Designing a small helical binder for a RelE family toxin

A phenylalanine sat among leucines, a methionine and isoleucines on the target, a type II toxin-antitoxin RelE family toxin from Dolichospermum. Lysines and an arginine bordered this nonpolar patch, and a strand ran alongside it. Every structure and every effect on binding described here was computed rather than measured.

The target sequence: MNEGKQYKLKIKKSARKELLKLQPKFFKQVMSKIITLLDNPQPQDYKSLKGCPDLYRVDQGEFRIIYTIQEEEIEIFRVGKRNDDEVYENL

The starting binder, of 87 residues: DDDDDDDDDEEEEEVLTALAKAAQKLFKAAAKKVLKKMDKKKPSDKAYKLLQKLLIAYTTFQENPSAETAKKVIEIFKNLVKEIKKQ

A model of the two together, with the target as the first chain:
Amino acid sequence: MNEGKQYKLKIKKSARKELLKLQPKFFKQVMSKIITLLDNPQPQDYKSLKGCPDLYRVDQGEFRIIYTIQEEEIEIFRVGKRNDDEVYENL
Amino acid sequence: DDDDDDDDDEEEEEVLTALAKAAQKLFKAAAKKVLKKMDKKKPSDKAYKLLQKLLIAYTTFQENPSAETAKKVIEIFKNLVKEIKKQ
Repeated sequence: MNEGKQYKLKIKKSARKELLKLQPKFFKQVMSKIITLLDNPQPQDYKSLKGCPDLYRVDQGEFRIIYTIQEEEIEIFRVGKRNDDEVYENL
Repeated sequence: DDDDDDDDDEEEEEVLTALAKAAQKLFKAAAKKVLKKMDKKKPSDKAYKLLQKLLIAYTTFQENPSAETAKKVIEIFKNLVKEIKKQ
């Protein structure tokens, strides 16, 4: 168990912009998933991105969260729709 | 204990370190409270807007750590707690 470990949460400006565009119910769902990542950075549904070492993804409904995991830090890079190629642009 | 005496002119640096740790704890706690309220009953529009402002202030502090950006996080957190208590 990852007791006593507090990851620093960083949110990239582009991810913040996408979060703020979400309707309240989607903001709740996505933000709740992000908070859960602080307690468990590798949930059962996480996956590595191909060709991008250190980038991972998890899904929340129709949204995908792209993030990094470091020893003491999680940085949220992008938030976007799962089936929209825009979530992978400018990584 | 490591001797991080704060008697020197470095008091601001130690305050910034403490504020950085507090800012994340406050953001996480505030987000959990608002999100939990959205799960059980609707929070006020004001509480939700304050959480959005807190997200902006928190990420701004991370990008430019200073006493001023940390104070902004704390101010918004205090306003959010007040708003949640009205519920």

The binder's first helix lay against target K28, S32 and I35. Its second ran from target P24 and F27 past L20 and R16 to the strand at L9 to I11. Each trial made replacements in the binder and was compared with the reference, the best design up to then.

With M to I at position 38, L to Y at position 55 and E to A at position 63, the binder was predicted to bind far less tightly. M38 had rested on target K28, L55 on target R16, L19, L20 and F27, and E63 had formed a salt bridge with target K13. The variant had no reliable pose and was dropped. Tyrosine may have crowded the patch, but the replacements could not be judged separately.

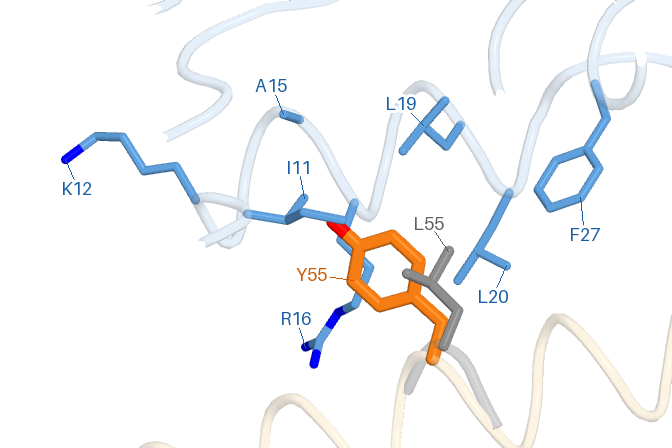
L to Y at position 55, overlaid on the earlier pose near target R16, L19, L20 and F27, with the old side chain gray, the new one orange and target residues blue. Only one of the repeated predictions is pictured each time, with dashes for its possible hydrogen bonds; only those that persist from model to model count as bonds in the text.

Once L to A at position 55 was made alone, the binder bound far more loosely in the prediction, and no convincing pose emerged. Alanine keeps a helix intact but lacks the reach to cover target L19, L20 and F27, so the leucine's nonpolar surface was probably essential here. L55 stayed.

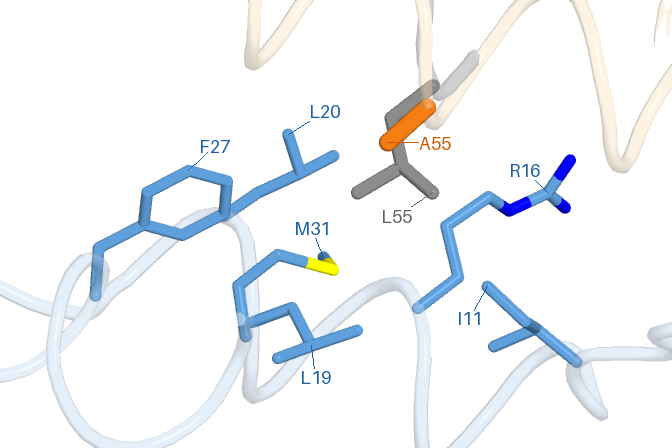
L to A at position 55, with target R16, L19, L20 and F27.

Y to F at position 48, in the second helix, gave predicted binding about the same as the reference's. Both rings lay against target P24 and F27, suggesting that the ring mattered more than the hydroxyl at this stage. Y48 was kept.

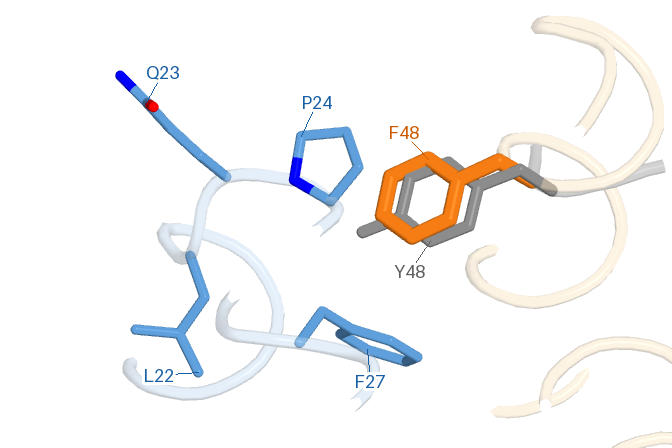
Y to F at position 48, with target P24 and F27.

The variant with T to E at position 59 was expected to lose much of its affinity. Threonine had touched target I11 and R16 and hydrogen-bonded to the arginine, whereas the variant could not be placed with confidence and was discarded. Glutamate might seem a natural partner for arginine, but a longer, charged side chain may have been costly beside the nonpolar I11.

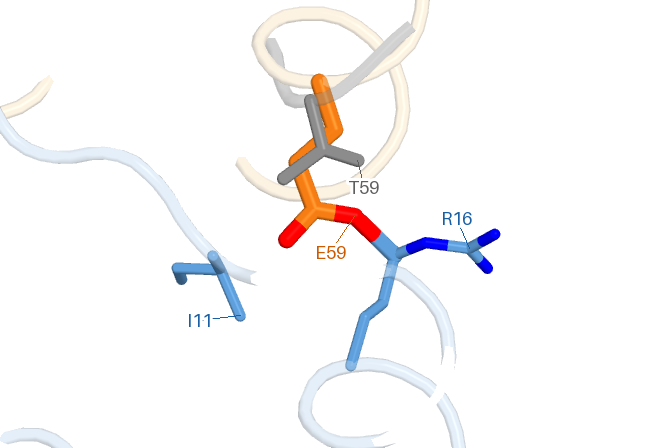
T to E at position 59, with target I11 and R16.

In the modelled complex, the variant with L to I at position 80 bound more favorably and became the reference. Neither side chain, in the third helix, touched the target steadily. Elsewhere, binder L51 reached target M31, binder K28 moved from target I35 to L38, and binder E63 switched its salt bridge from target K13 to R16, while binder F27 lost target M31. A shift in the binder's own packing could have been responsible.

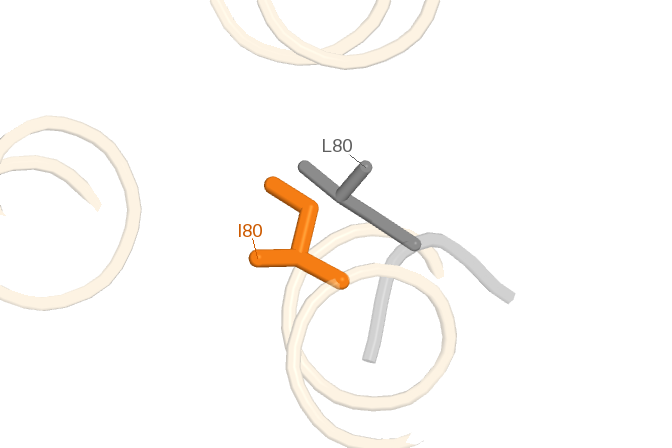
L to I at position 80, with no target residue near enough to draw.

T to Q at position 59 left the predicted hold on the target looser. Glutamine retained the threonine's contacts and added a hydrogen bond to the backbone of target I11. However, binder L55 lost target L20 and F27, and binder L51 lost target M31. In this setting the extra bond apparently did not repay the lost packing, and T59 remained.

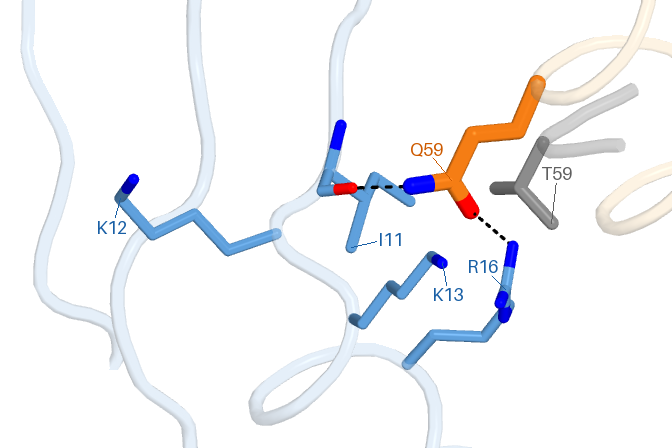
T to Q at position 59, with target I11, K13 and R16.

With F to D at position 27, the binder appeared in the prediction to bind far less tightly. This first-helix phenylalanine had lain against target L9 and I35, and the aspartate variant found no dependable pose. A small charged group was presumably a poor substitute among hydrocarbons, which cannot replace the water it sheds. The phenylalanine stayed.

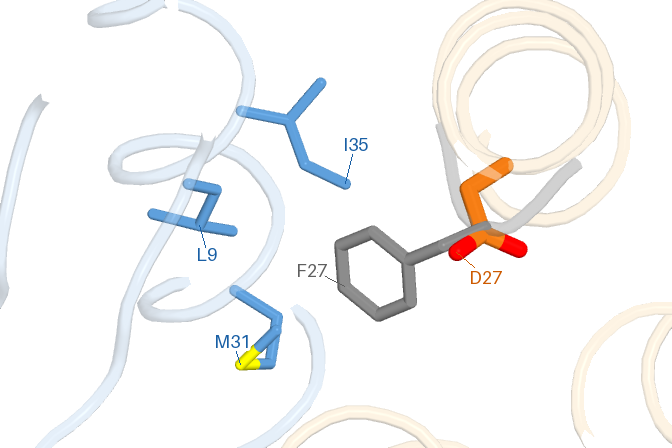
F to D at binder position 27, with target L9, M31 and I35.

Once P to D at position 43 was introduced, the binder was computed to bind more tightly, and this became the reference. The position lay in the loop between the first two helices, and neither residue made a steady target contact in this comparison, so contacts did not explain the gain. A freer backbone or attraction to the target's lysines may have contributed.

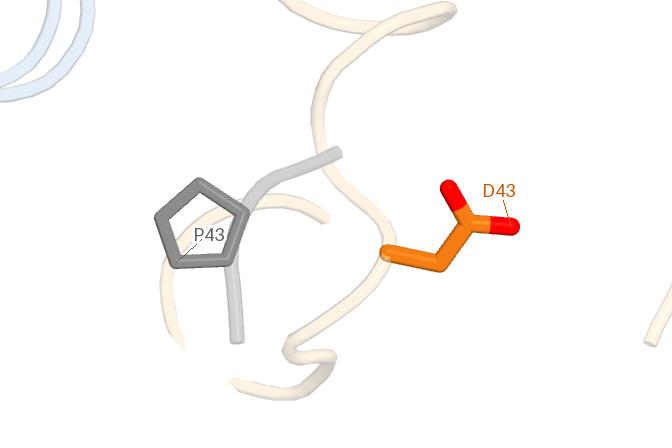
P to D at position 43, with the old binder overlaid on the new pose and no target residue near enough to draw.

L to V at position 16, K to I at position 28 and L to I at position 35 together gave a binder predicted to be tighter than the reference. Position 16 had no steady target contact, and binder I35 touched target K28, M31 and S32 as leucine had. Binder I28 gave up the lysine's salt bridge with target D39, kept target L38 and added target I35, a plausible match of nonpolar surfaces. Binder Q52 gained a hydrogen bond to the backbone of target L20, while binder F27 lost target L9 and I35. All three were carried forward, with no way to divide the credit.

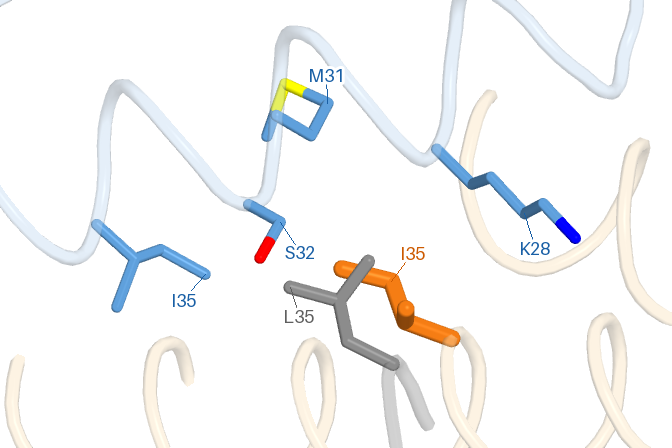
L to I at binder position 35, with target K28, M31, S32 and I35.

The variant with K to A at position 53 was expected to keep about the same affinity. Although in the second helix, neither residue engaged the target steadily, which probably explained the indifference. The reference was unchanged.

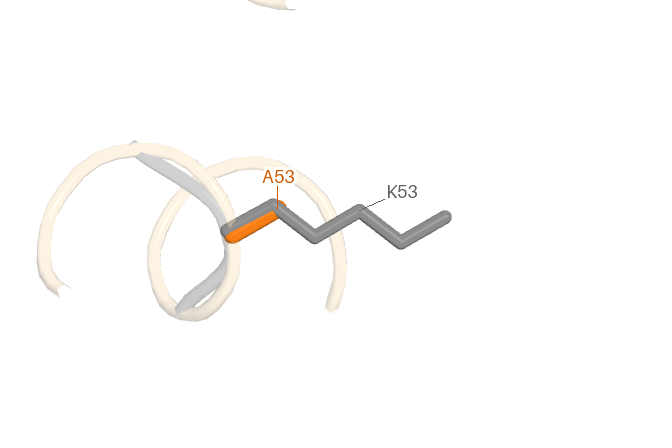
K to A at position 53, with no target residue near enough to draw.

In the computed complex, the variant with L to K at position 51 and L to F at position 55 bound far less favorably. Binder K51 still touched target F27, and F55 kept the leucine's partners and added target I11. Yet binder Y48 lost target P24 and its hydrogen bond to the backbone of target L22, and binder M38 lost target K28. The larger ring or the charge beside the patch may have unseated that end of the interface. Both replacements were dropped.

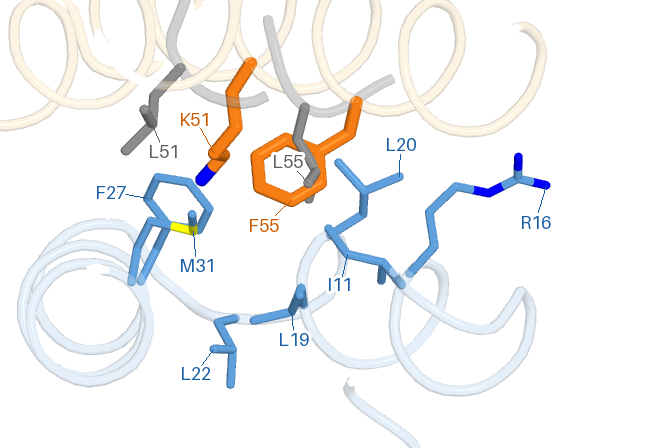
L to F at position 55 and L to K at position 51, with target I11, R16, L19, L20, F27 and M31.

D to N at position 39 with L to T at position 54 left the modelled hold tighter, and the pair entered the reference. At the end of the first helix, binder N39 made a hydrogen bond to target K28 where aspartate had made a salt bridge. Position 54 had no steady target contact. Binder F27 regained target M31, L51 reached target K28, and Y58 bonded to the backbone of target L9, while Q52 lost its bond to target L20. The gain may have come from this resettling, and neither replacement was tested alone.

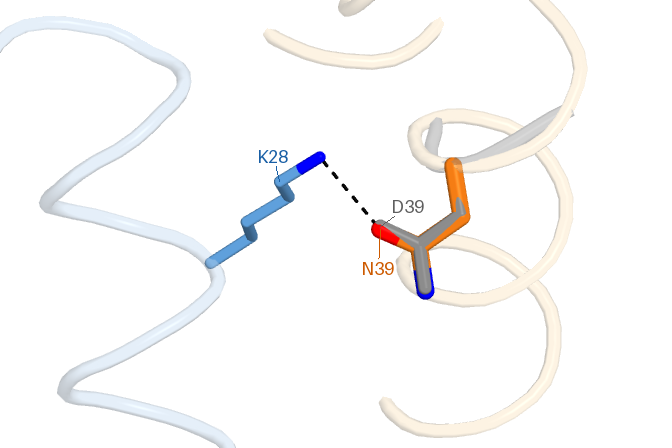
D to N at binder position 39, with target K28.

With A to R at position 31, L to K at position 55 and Q to H at position 62, the binder was predicted to bind far less tightly. A31 had only grazed target I35, L55 had covered the patch, and Q62 had hydrogen-bonded to the backbone of target L9 and I11. The variant lacked a trustworthy pose and was set aside. Positive charges against nonpolar surface, near the target's own positive residues, were a likely cause, though none was isolated.

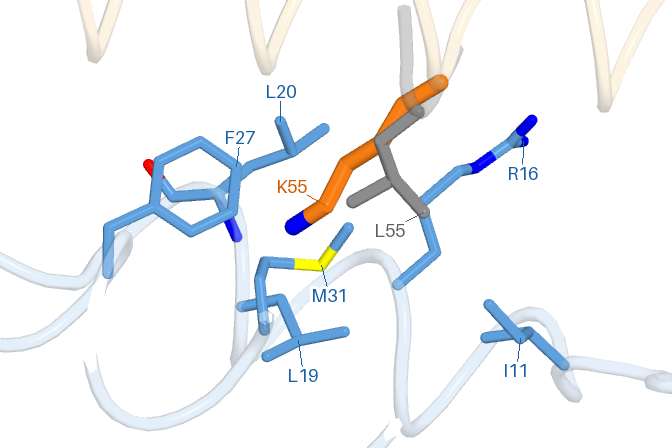
L to K at position 55, overlaid on the earlier pose near target R16, L19, L20, F27 and M31.

Once L to M at position 51 and L to F at position 55 were combined, predicted binding was far looser. Binder M51 kept target F27 and M31 but lost K28, and F55 again added target I11. In the first helix, I35 lost target M31, M38 lost target P24, and Q24 stopped packing against target L9. Phenylalanine had now fared badly with both a charged and a nonpolar neighbor, suggesting that it was too bulky, although it was never tried alone. Both leucines stayed.

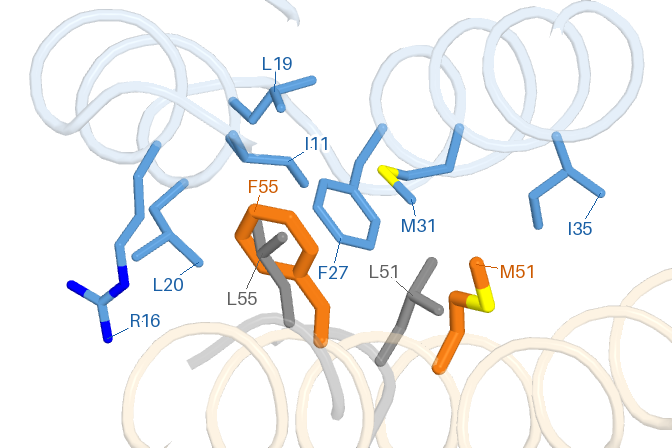
L to F at position 55 and L to M at position 51, with target I11, R16, L19, L20, F27, M31 and I35.

Q to K at position 62 gave a binder that the prediction could hardly distinguish from the reference. Lysine lost the glutamine's hydrogen bonds to the target strand and only brushed target L9, K10 and E73. Those bonds were apparently dispensable, or were offset as binder Q52 bonded to the backbone of target L20 and Y58 settled against target L9. Q62 was retained.

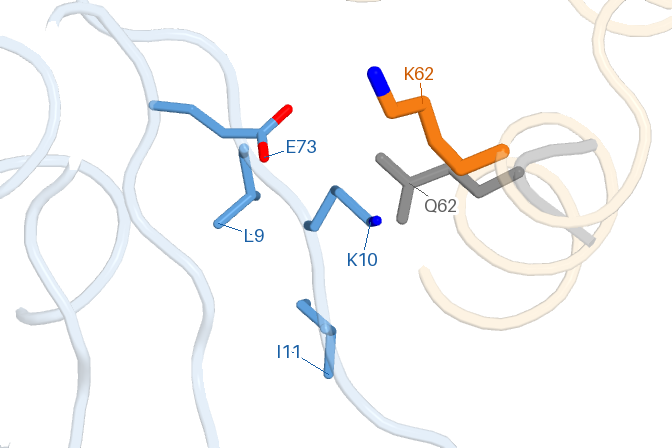
Q to K at position 62, with target L9, K10, I11 and E73.

The variant with Q to W at position 24, N to Q at position 39 and Y to R at position 48 was expected to lose a great deal of affinity. Binder W24 kept a hydrogen bond to the backbone of target Y7 but lost the one to L9. Binder Q39 scarcely reached target K28, and R48 kept target P24 but lost F27 and the bond to L22. Each replacement gave something up, so none could be singled out, and all were dropped.

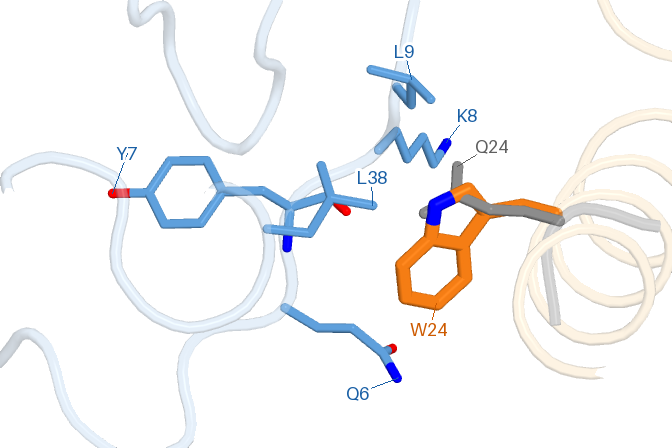
Q to W at position 24, with target Q6, Y7, K8 and L9.

In the modelled complex, T to Q at position 59, now made in the newer reference, gave about equally favorable binding. Glutamine again bonded to the backbone of target I11 and also touched K13. This time binder L55 kept its partners and gained target I11, and T60 bonded to target R16, while E63 lost its salt bridge there. The preserved packing may explain why the earlier penalty did not recur. T59 stayed.

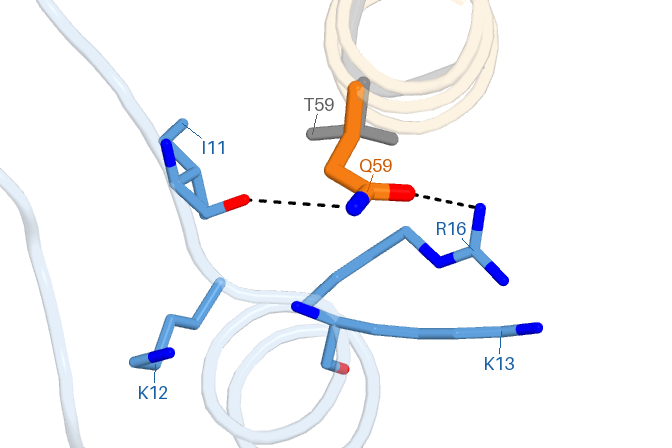
T to Q at position 59, with target I11, K13 and R16.

I to Y at position 56 left the predicted hold about as it was. The side chain exchanged contact with target L20 for contact with R16, and binder Q52 bonded to the backbone of target L20. This position seemed to have more room than its neighbor at 55, but I56 was kept.

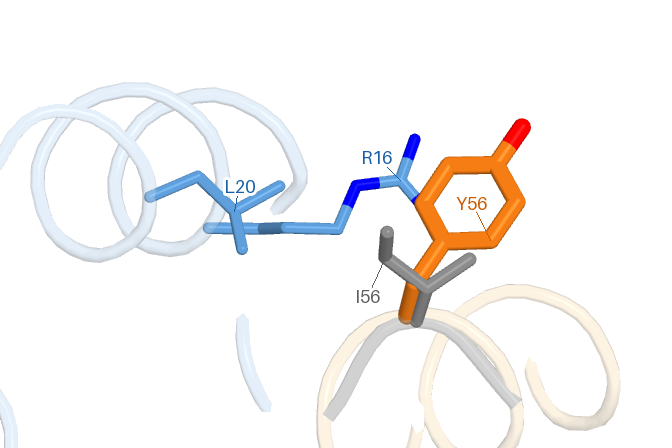
I to Y at position 56, with target R16 and L20.

The best design overall was the reference formed when N39 and T54 joined V16, I28, I35, D43 and I80. It was predicted to bind far better than the start, with a confidently modelled interface. In it, binder D43 lay against target P24, K25 and K28 and formed a salt bridge with K28.

Its sequence: DDDDDDDDDEEEEEVVTALAKAAQKLFIAAAKKVIKKMNKKKDSDKAYKLLQKTLIAYTTFQENPSAETAKKVIEIFKNIVKEIKKQ

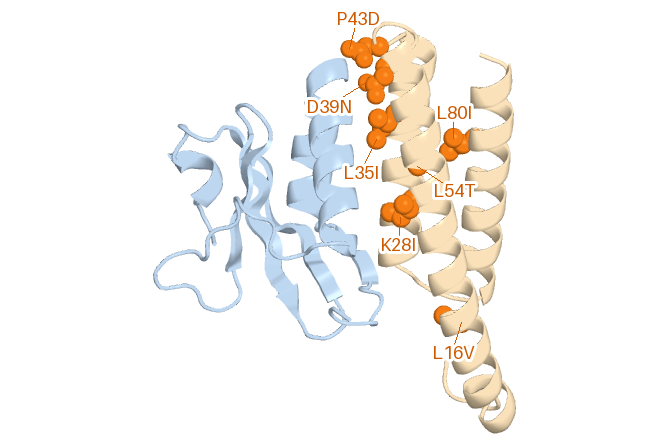
The final complex, with the target pale blue, the binder pale orange and side chains differing from the start as orange spheres.

The predictions favored, above all, leucine at binder position 55, against target R16, L19, L20, F27 and M31. Every variant that made it smaller, aromatic or charged was computed to bind far worse, though only alanine was tried alone. Around it, they favored nonpolar side chains: phenylalanine at 27, leucine at 51 and a tyrosine or phenylalanine ring at 48, with isoleucines at 28 and 35 arriving as part of a group. At 59 they favored a neutral polar residue, with threonine the safer choice.

At the edges, the best design used Q24 and Y58 to hydrogen-bond to the target backbone, N39 and D43 to meet target K28, and E63 to pair with target R16. Positions 53, 56 and 62 tolerated the replacements tried, and positions without steady contact, such as 80, could still matter. The predictions argued against acidic residues at 27 or 59, against extra bulk at 55, and against gaining a hydrogen bond at the expense of packing on the nonpolar patch.